A helical tyrosine flanked by glutamates marks this largely acidic site on the target, a protein annotated as "Twin-arginine translocation pathway signal". The binder is a nanobody, numbered sequentially rather than by an antibody scheme. All structures and binding outcomes here are computed estimates, and none is measured.

Target sequence: MTNQITRRTILAAAPALACGPSVSMAAPHDPLPAWFEEWKKLQHGVDNEDLEYEDCAATLLDLEEKICTTPPATRLGAIAQLEYAMDDFGDYLFGNIWKDHDRKLFANLLTGLKAGV

Starting binder: QVQLVESGGGLVQAGGSLTLSCVASGRNFYPKFMGWFRQAPGKEREFVAAIAWSSGFTNYADSVKGRFTISRDDAKNTVYLQMNSLKPEETAVYYCAAQVSYKSVTNPSNYLYWGQGTQVTVSS

Here is the predicted structure of the unmutated complex.
């Protein structure tokens, strides 16, 4: 059997406070939060002229594609995708056709997701 | 190393037409938007038109809608501005610009790359 990413399969639990096995879930493989944080660092660095676009361009394109085309496995992943959409191209998605209701709807959705509702 | 070079400016009579071209060159250059701005003496640089490079979606300033057309030729890395029914108040230096983010196309601060400009003069 080839090694799958065995951490996903084997890291099933960690104990909380009891002596039993830890219930630390092996994080589902949801790379979206990390991809968004990297995208944000690079894009803001380019926007602020702290980074050269030509040095970041291929990485930015790759991150943008992956963030847009990978289904989230966790709520934090879904939050990252929504935050990316609002940060990168929200100016073109919202506020143009339906007053500002579309922007407000997505902001309220993000607030609810972060709050756990 | 990325360069934008405008051409096609000149003198034209009111009501006339002119086509501007902007050739992009350089490696690792993947613009999200290409745009045209103009600046008359003593005025701020103002948005004219933009095109989304991948989709071809266009945006125009209200003052030029129906008279100006922005277009692109992917094979030549070139963007064009066809200007019809030109008015004397459209006399300005016209700049090609490129944005590598999906920020507002009308804000010149969102554009990282600029050409040196081409003069358009519309005589009465």

That tyrosine, the target's Tyr53, initially meets binder Tyr30 in CDR1 and Val100 and Tyr113 in CDR3. Each trial makes substitutions in the parent sequence, meaning the best binder so far.

## Trial 1: positions 30 and 113

With tyrosine 30 to tryptophan and tyrosine 113 to lysine, the binder is predicted to grip the target about the same. Trp30 keeps the old contacts with target Tyr53, Ala57 and Leu61 and adds Ala58. Lys113 trades ring packing and a hydrogen bond for a salt bridge to target Glu54. Despite further new contacts elsewhere, there is no net benefit, and neither substitution is kept.

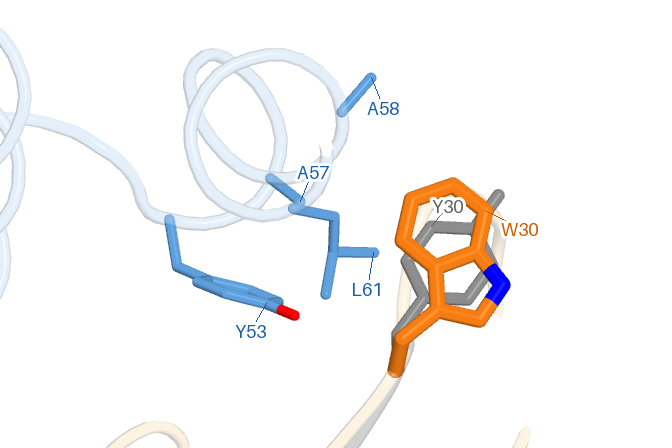
Tyrosine 30 to tryptophan, old side chain gray and new orange, with target Tyr53, Ala57, Ala58 and Leu61 in blue. These views use one predicted model apiece and draw its polar contacts as dashes; the text counts only contacts that most of the models share.

## Trial 2: positions 100 and 104

The predicted binding call for valine 100 to proline with serine 104 to threonine is a loss. Val100 rests against target Tyr53 and Ser104 grazes target Tyr92, but the variant cannot be placed reliably. Proline may distort CDR3, although the pair leaves the cause open.

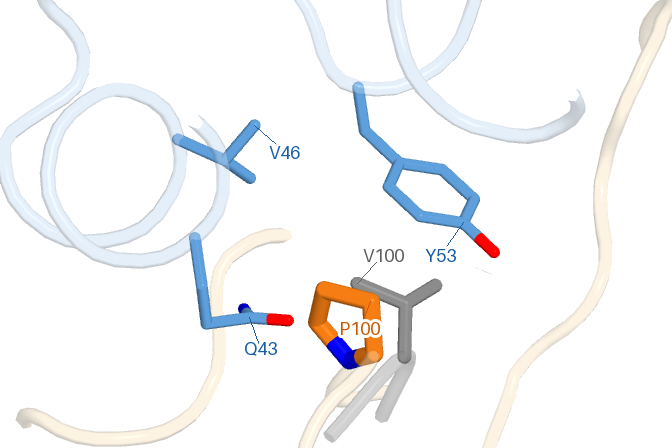
Valine 100 to proline, near target Gln43, Val46 and Tyr53.

## Trial 3: position 105

Next comes valine 105 to lysine, predicted to do essentially nothing to binding. Lys105 still lies against target Tyr92 but loses valine's backbone hydrogen bond to it. The parent sequence stands.

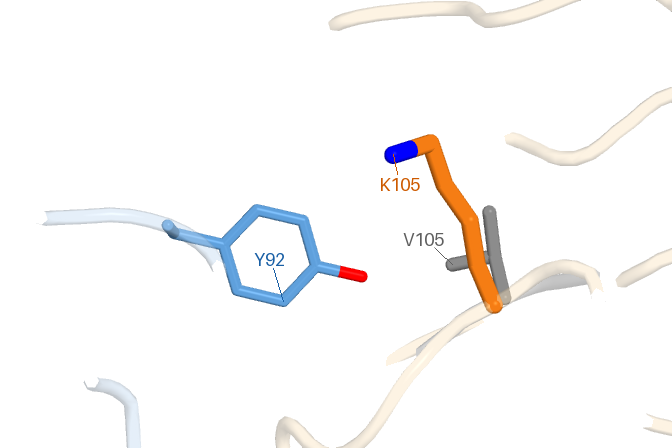
Valine 105 to lysine, beside target Tyr92.

## Trial 4: positions 100 and 113

After valine 100 to phenylalanine and tyrosine 113 to arginine, modelled binding moves upward. Phe100 keeps the packing against target Tyr53 and adds a backbone hydrogen bond to target Gln43. Arg113 replaces tyrosine's packing and hydrogen bond with salt bridges to target Glu52 and Glu54. Binder Gln1 and Arg27 also engage this acidic patch, while Asn28 loses packing there.

A ring beside a tyrosine and a positive charge between carboxylates both make chemical sense, but neither is tested alone. Both are carried forward.

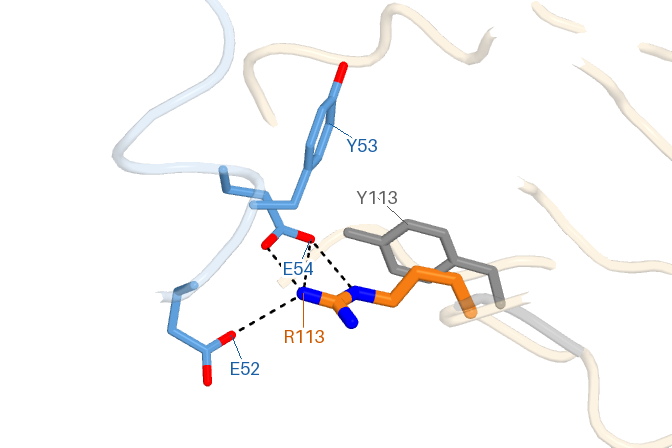
Tyrosine 113 to arginine, with target Glu52, Tyr53 and Glu54.

## Trial 5: positions 30 and 100

Carrying tyrosine 30 to arginine and phenylalanine 100 to tyrosine, the binder is expected to be far weaker than the parent sequence. No dependable pose emerges. Arginine may be a poor match for target Ala57 and Leu61, the nonpolar surface that Tyr30 covers.

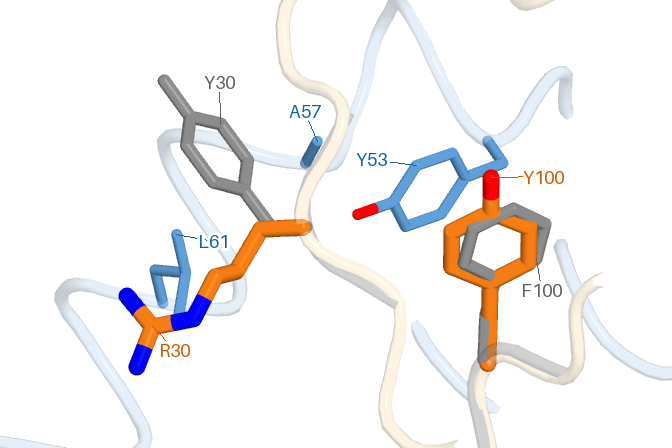
Tyrosine 30 to arginine and phenylalanine 100 to tyrosine, laid onto the earlier pose, with target Tyr53, Ala57 and Leu61.

## Trial 6: position 100

Phenylalanine 100 to tyrosine, taken alone, impairs predicted binding. Tyr100 retains the contacts with target Gln43 and Tyr53, while binder Arg27 loses packing against target Glu54. The contacts do not clearly explain the hydroxyl's cost. The steeper fall in trial 5 suggests that Arg30 adds harm of its own there.

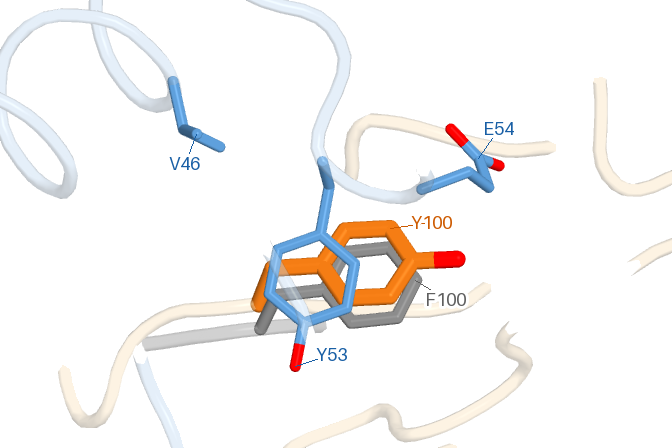
Phenylalanine 100 to tyrosine, near target Val46, Tyr53 and Glu54.

## Trial 7: positions 30 and 100

With tyrosine 30 to valine and phenylalanine 100 to valine, the binder's predicted grip is worse. Val30 still reaches target Leu61 but no longer Ala57, and Val100 loses the backbone hydrogen bond to target Gln43. The smaller side chains plausibly cover the surface less well, and contacts gained elsewhere do not appear to compensate.

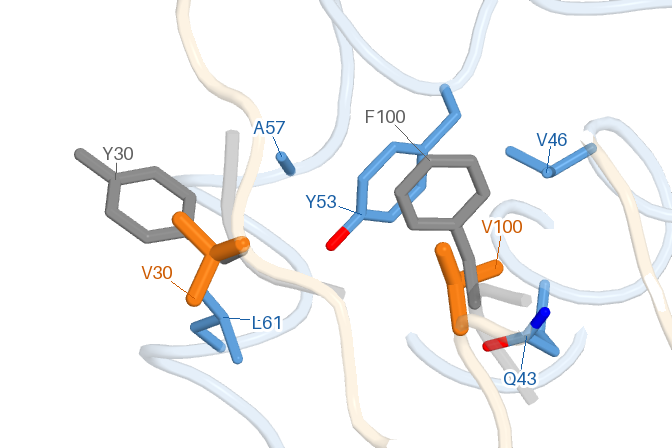
Tyrosine 30 and phenylalanine 100 each to valine, with target Gln43, Val46, Tyr53, Ala57 and Leu61.

## Trial 8: positions 104 and 113

The computed call for serine 104 to aspartate with arginine 113 to tyrosine is a large loss. The variant has no trustworthy placement. Ser104 only brushes target Tyr92, whereas Arg113 pairs with target Glu52 and Glu54, so losing that positive charge is the likelier cause.

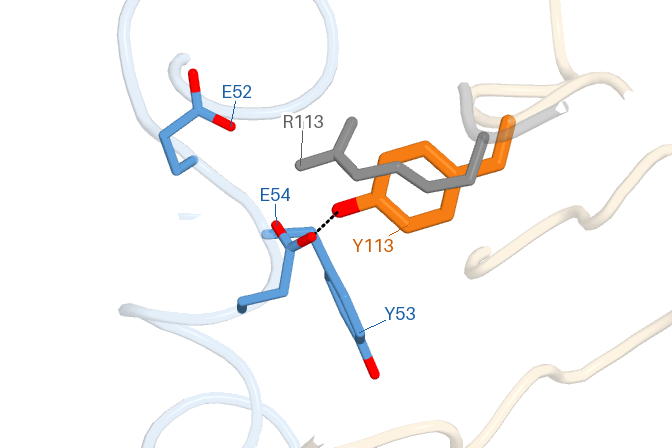
Arginine 113 to tyrosine, with target Glu52, Tyr53 and Glu54.

## Trial 9: position 102

For tyrosine 102 to leucine, the prediction is reduced binding. Tyr102 spans target Asp88, Phe89 and Tyr92, while leucine misses Tyr92. Binder Tyr30 also slips off target Ala57. Even with new backbone hydrogen bonds from binder Ser104 and Val105, leucine seems unable to replace the broad ring.

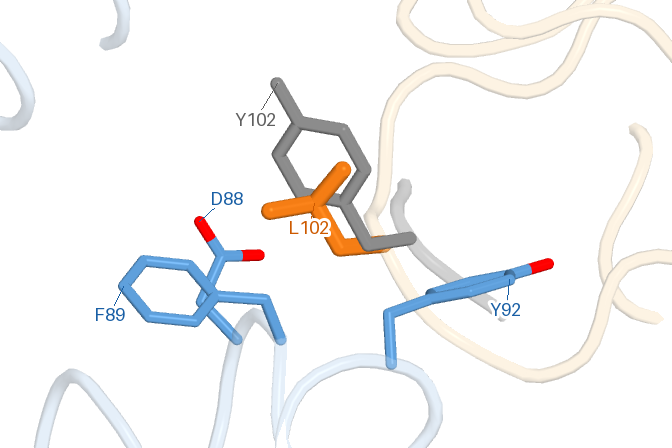
Tyrosine 102 to leucine, with target Asp88, Phe89 and Tyr92.

## Trial 10: positions 28 and 113

After asparagine 28 to threonine and arginine 113 to tyrosine, modelled binding moves sharply downward. In the parent sequence, Asn28 hydrogen-bonds to the backbone of target Glu54 and touches target Ala57. The variant's contacts are too uncertain to read. Removal of the Arg113 salt bridges is shared with trial 8, which strengthens the suspicion without isolating it.

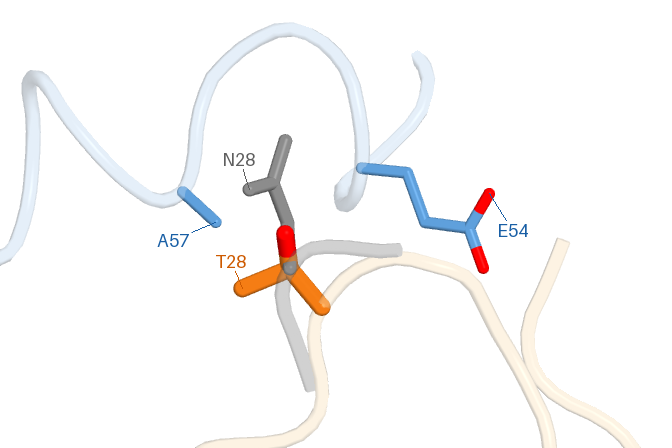
Asparagine 28 to threonine, near target Glu54 and Ala57.

## Trial 11: positions 104 and 107

Carrying serine 104 to aspartate and asparagine 107 to aspartate, the binder is expected to be stronger than the parent sequence. Position 104 still only skims target Tyr92, and position 107 has no consistent target contact before or after, so the contacts do not explain the gain. Both substitutions are carried forward. Asp104 is acceptable in this setting, which further implicates position 113 in trial 8.

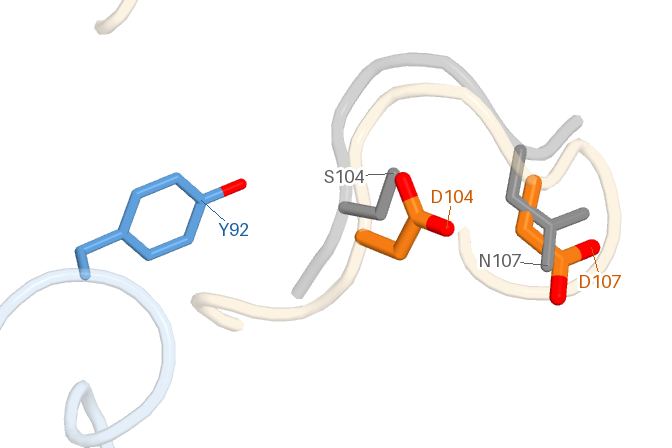
Serine 104 and asparagine 107 each to aspartate, with target Tyr92.

## Trial 12: positions 27 and 100

Arginine 27 to asparagine with phenylalanine 100 to leucine impairs computed binding. Position 27 remains at the fringe of target Glu54. Leu100 meets target Tyr53 but, like valine, lacks the backbone hydrogen bond to target Gln43. Binder Lys103 also loses its bond to the backbone of target Asp87. The Phe100 ring may help position CDR3, though either substitution could contribute.

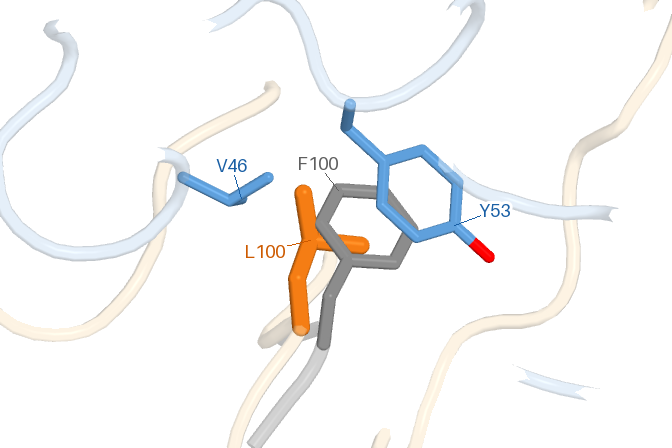
Phenylalanine 100 to leucine, near target Val46 and Tyr53.

## Trial 13: position 101

With serine 101 to asparagine, the binder is predicted to grip the target better. Serine scarcely reaches target Gln43 and Asp47, whereas Asn101 sits against Asp47 and hydrogen-bonds to it. The longer side chain probably brings an amide donor within range of the carboxylate. Asn101 joins the parent sequence.

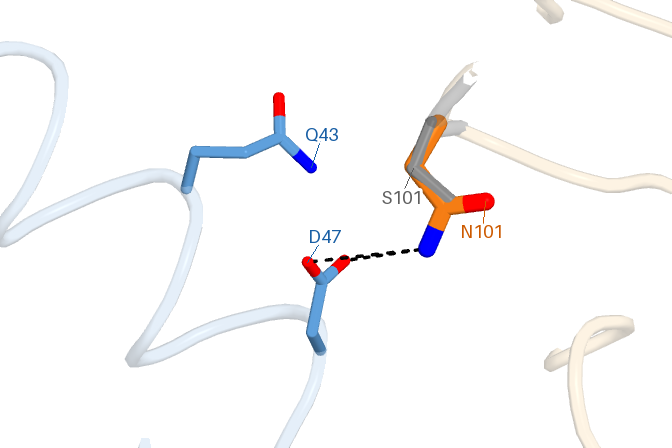
Serine 101 to asparagine, with target Gln43 and Asp47.

## Trial 14: position 105

The predicted call for valine 105 to phenylalanine is no real change. Val105 now makes only glancing contact with target Tyr92, while Phe105 packs against it and forms a backbone hydrogen bond. The extra contact brings no evident benefit, so valine stays.

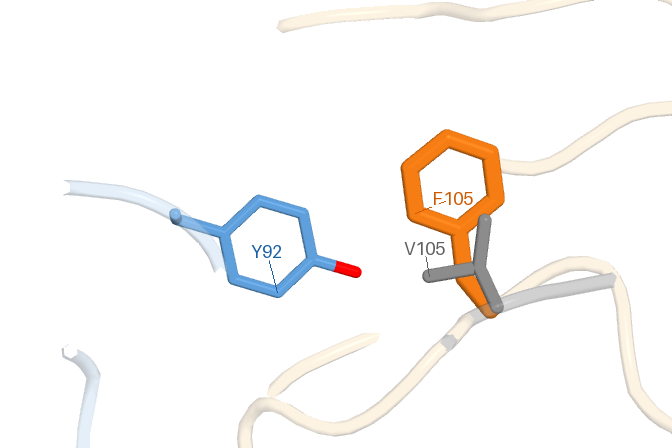
Valine 105 to phenylalanine, beside target Tyr92.

## Trial 15: position 100

Phenylalanine 100 to tyrosine, tried in the updated parent sequence, is predicted to reduce binding. Its contacts with target Gln43 and Tyr53 persist, but those of CDR1 shift. Binder Arg27 gains bonds to target Glu54 and Asp55, while Asn28 loses its backbone bond to target Tyr53 and Tyr30 leaves target Ala57. The hydroxyl may subtly alter how the binder sits.

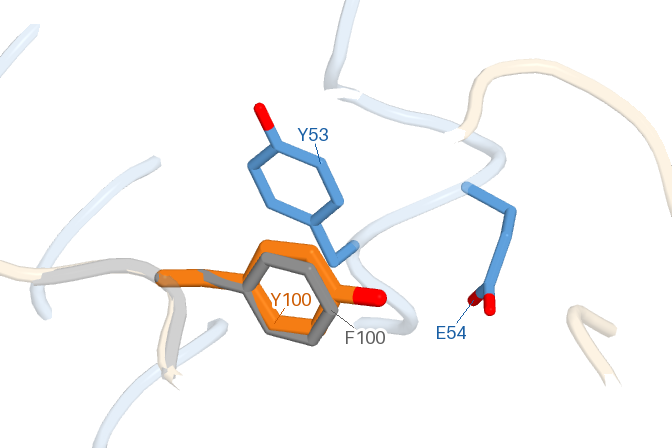
Phenylalanine 100 to tyrosine, near target Tyr53 and Glu54.

## Trial 16: position 30

After tyrosine 30 to phenylalanine, modelled binding moves neither up nor down appreciably. Phe30 preserves the backbone hydrogen bond to target Tyr53 and the packing against target Ala57 and Leu61, suggesting that the hydroxyl is dispensable. Tyr30 is retained.

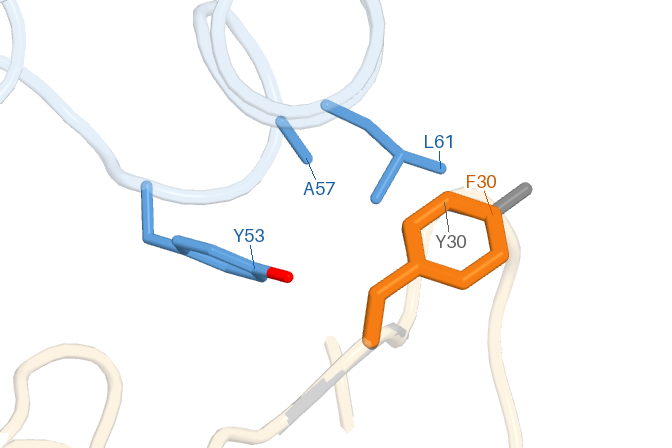
Tyrosine 30 to phenylalanine, with target Tyr53, Ala57 and Leu61.

## The resulting design

The best design comes from trial 13 and carries Phe100, Asn101, Asp104, Asp107 and Arg113. It is predicted to bind far better than the start, with a confidently modelled interface.

Final binder: QVQLVESGGGLVQAGGSLTLSCVASGRNFYPKFMGWFRQAPGKEREFVAAIAWSSGFTNYADSVKGRFTISRDDAKNTVYLQMNSLKPEETAVYYCAAQFNYKDVTDPSNYLRWGQGTQVTVSS

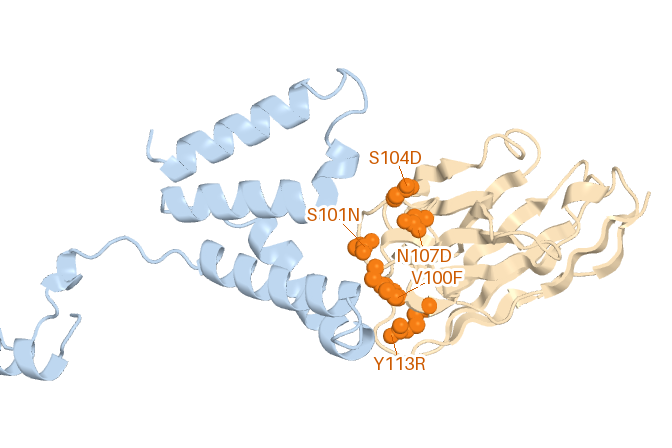
The whole final complex, target pale blue and binder pale orange, with side chains that differ from the start as orange spheres.

## What this target wants

The predictions favor aromatic packing bordered by polar partners for the target's acids. Binder position 100 does best with phenylalanine against target Tyr53, and position 102 with tyrosine across target Asp88, Phe89 and Tyr92. Position 30 appears to want a ring over target Ala57 and Leu61, with some freedom as to which.

Around these, the favored design has Arg113 pairing with target Glu52 and Glu54, and Asn101 bonding to target Asp47. Binder Lys32 and Lys103 contact target Glu64 and Asp87 respectively, but are never varied. The binder's Asp104 and Asp107 help as a pair for unclear reasons, and position 105 is tolerant.

The predictions argue against tyrosine at 100 and leucine at 102. With less certainty, because the evidence comes from paired substitutions, they also disfavor proline, valine or leucine at 100, arginine or valine at 30, and returning Arg113 to tyrosine.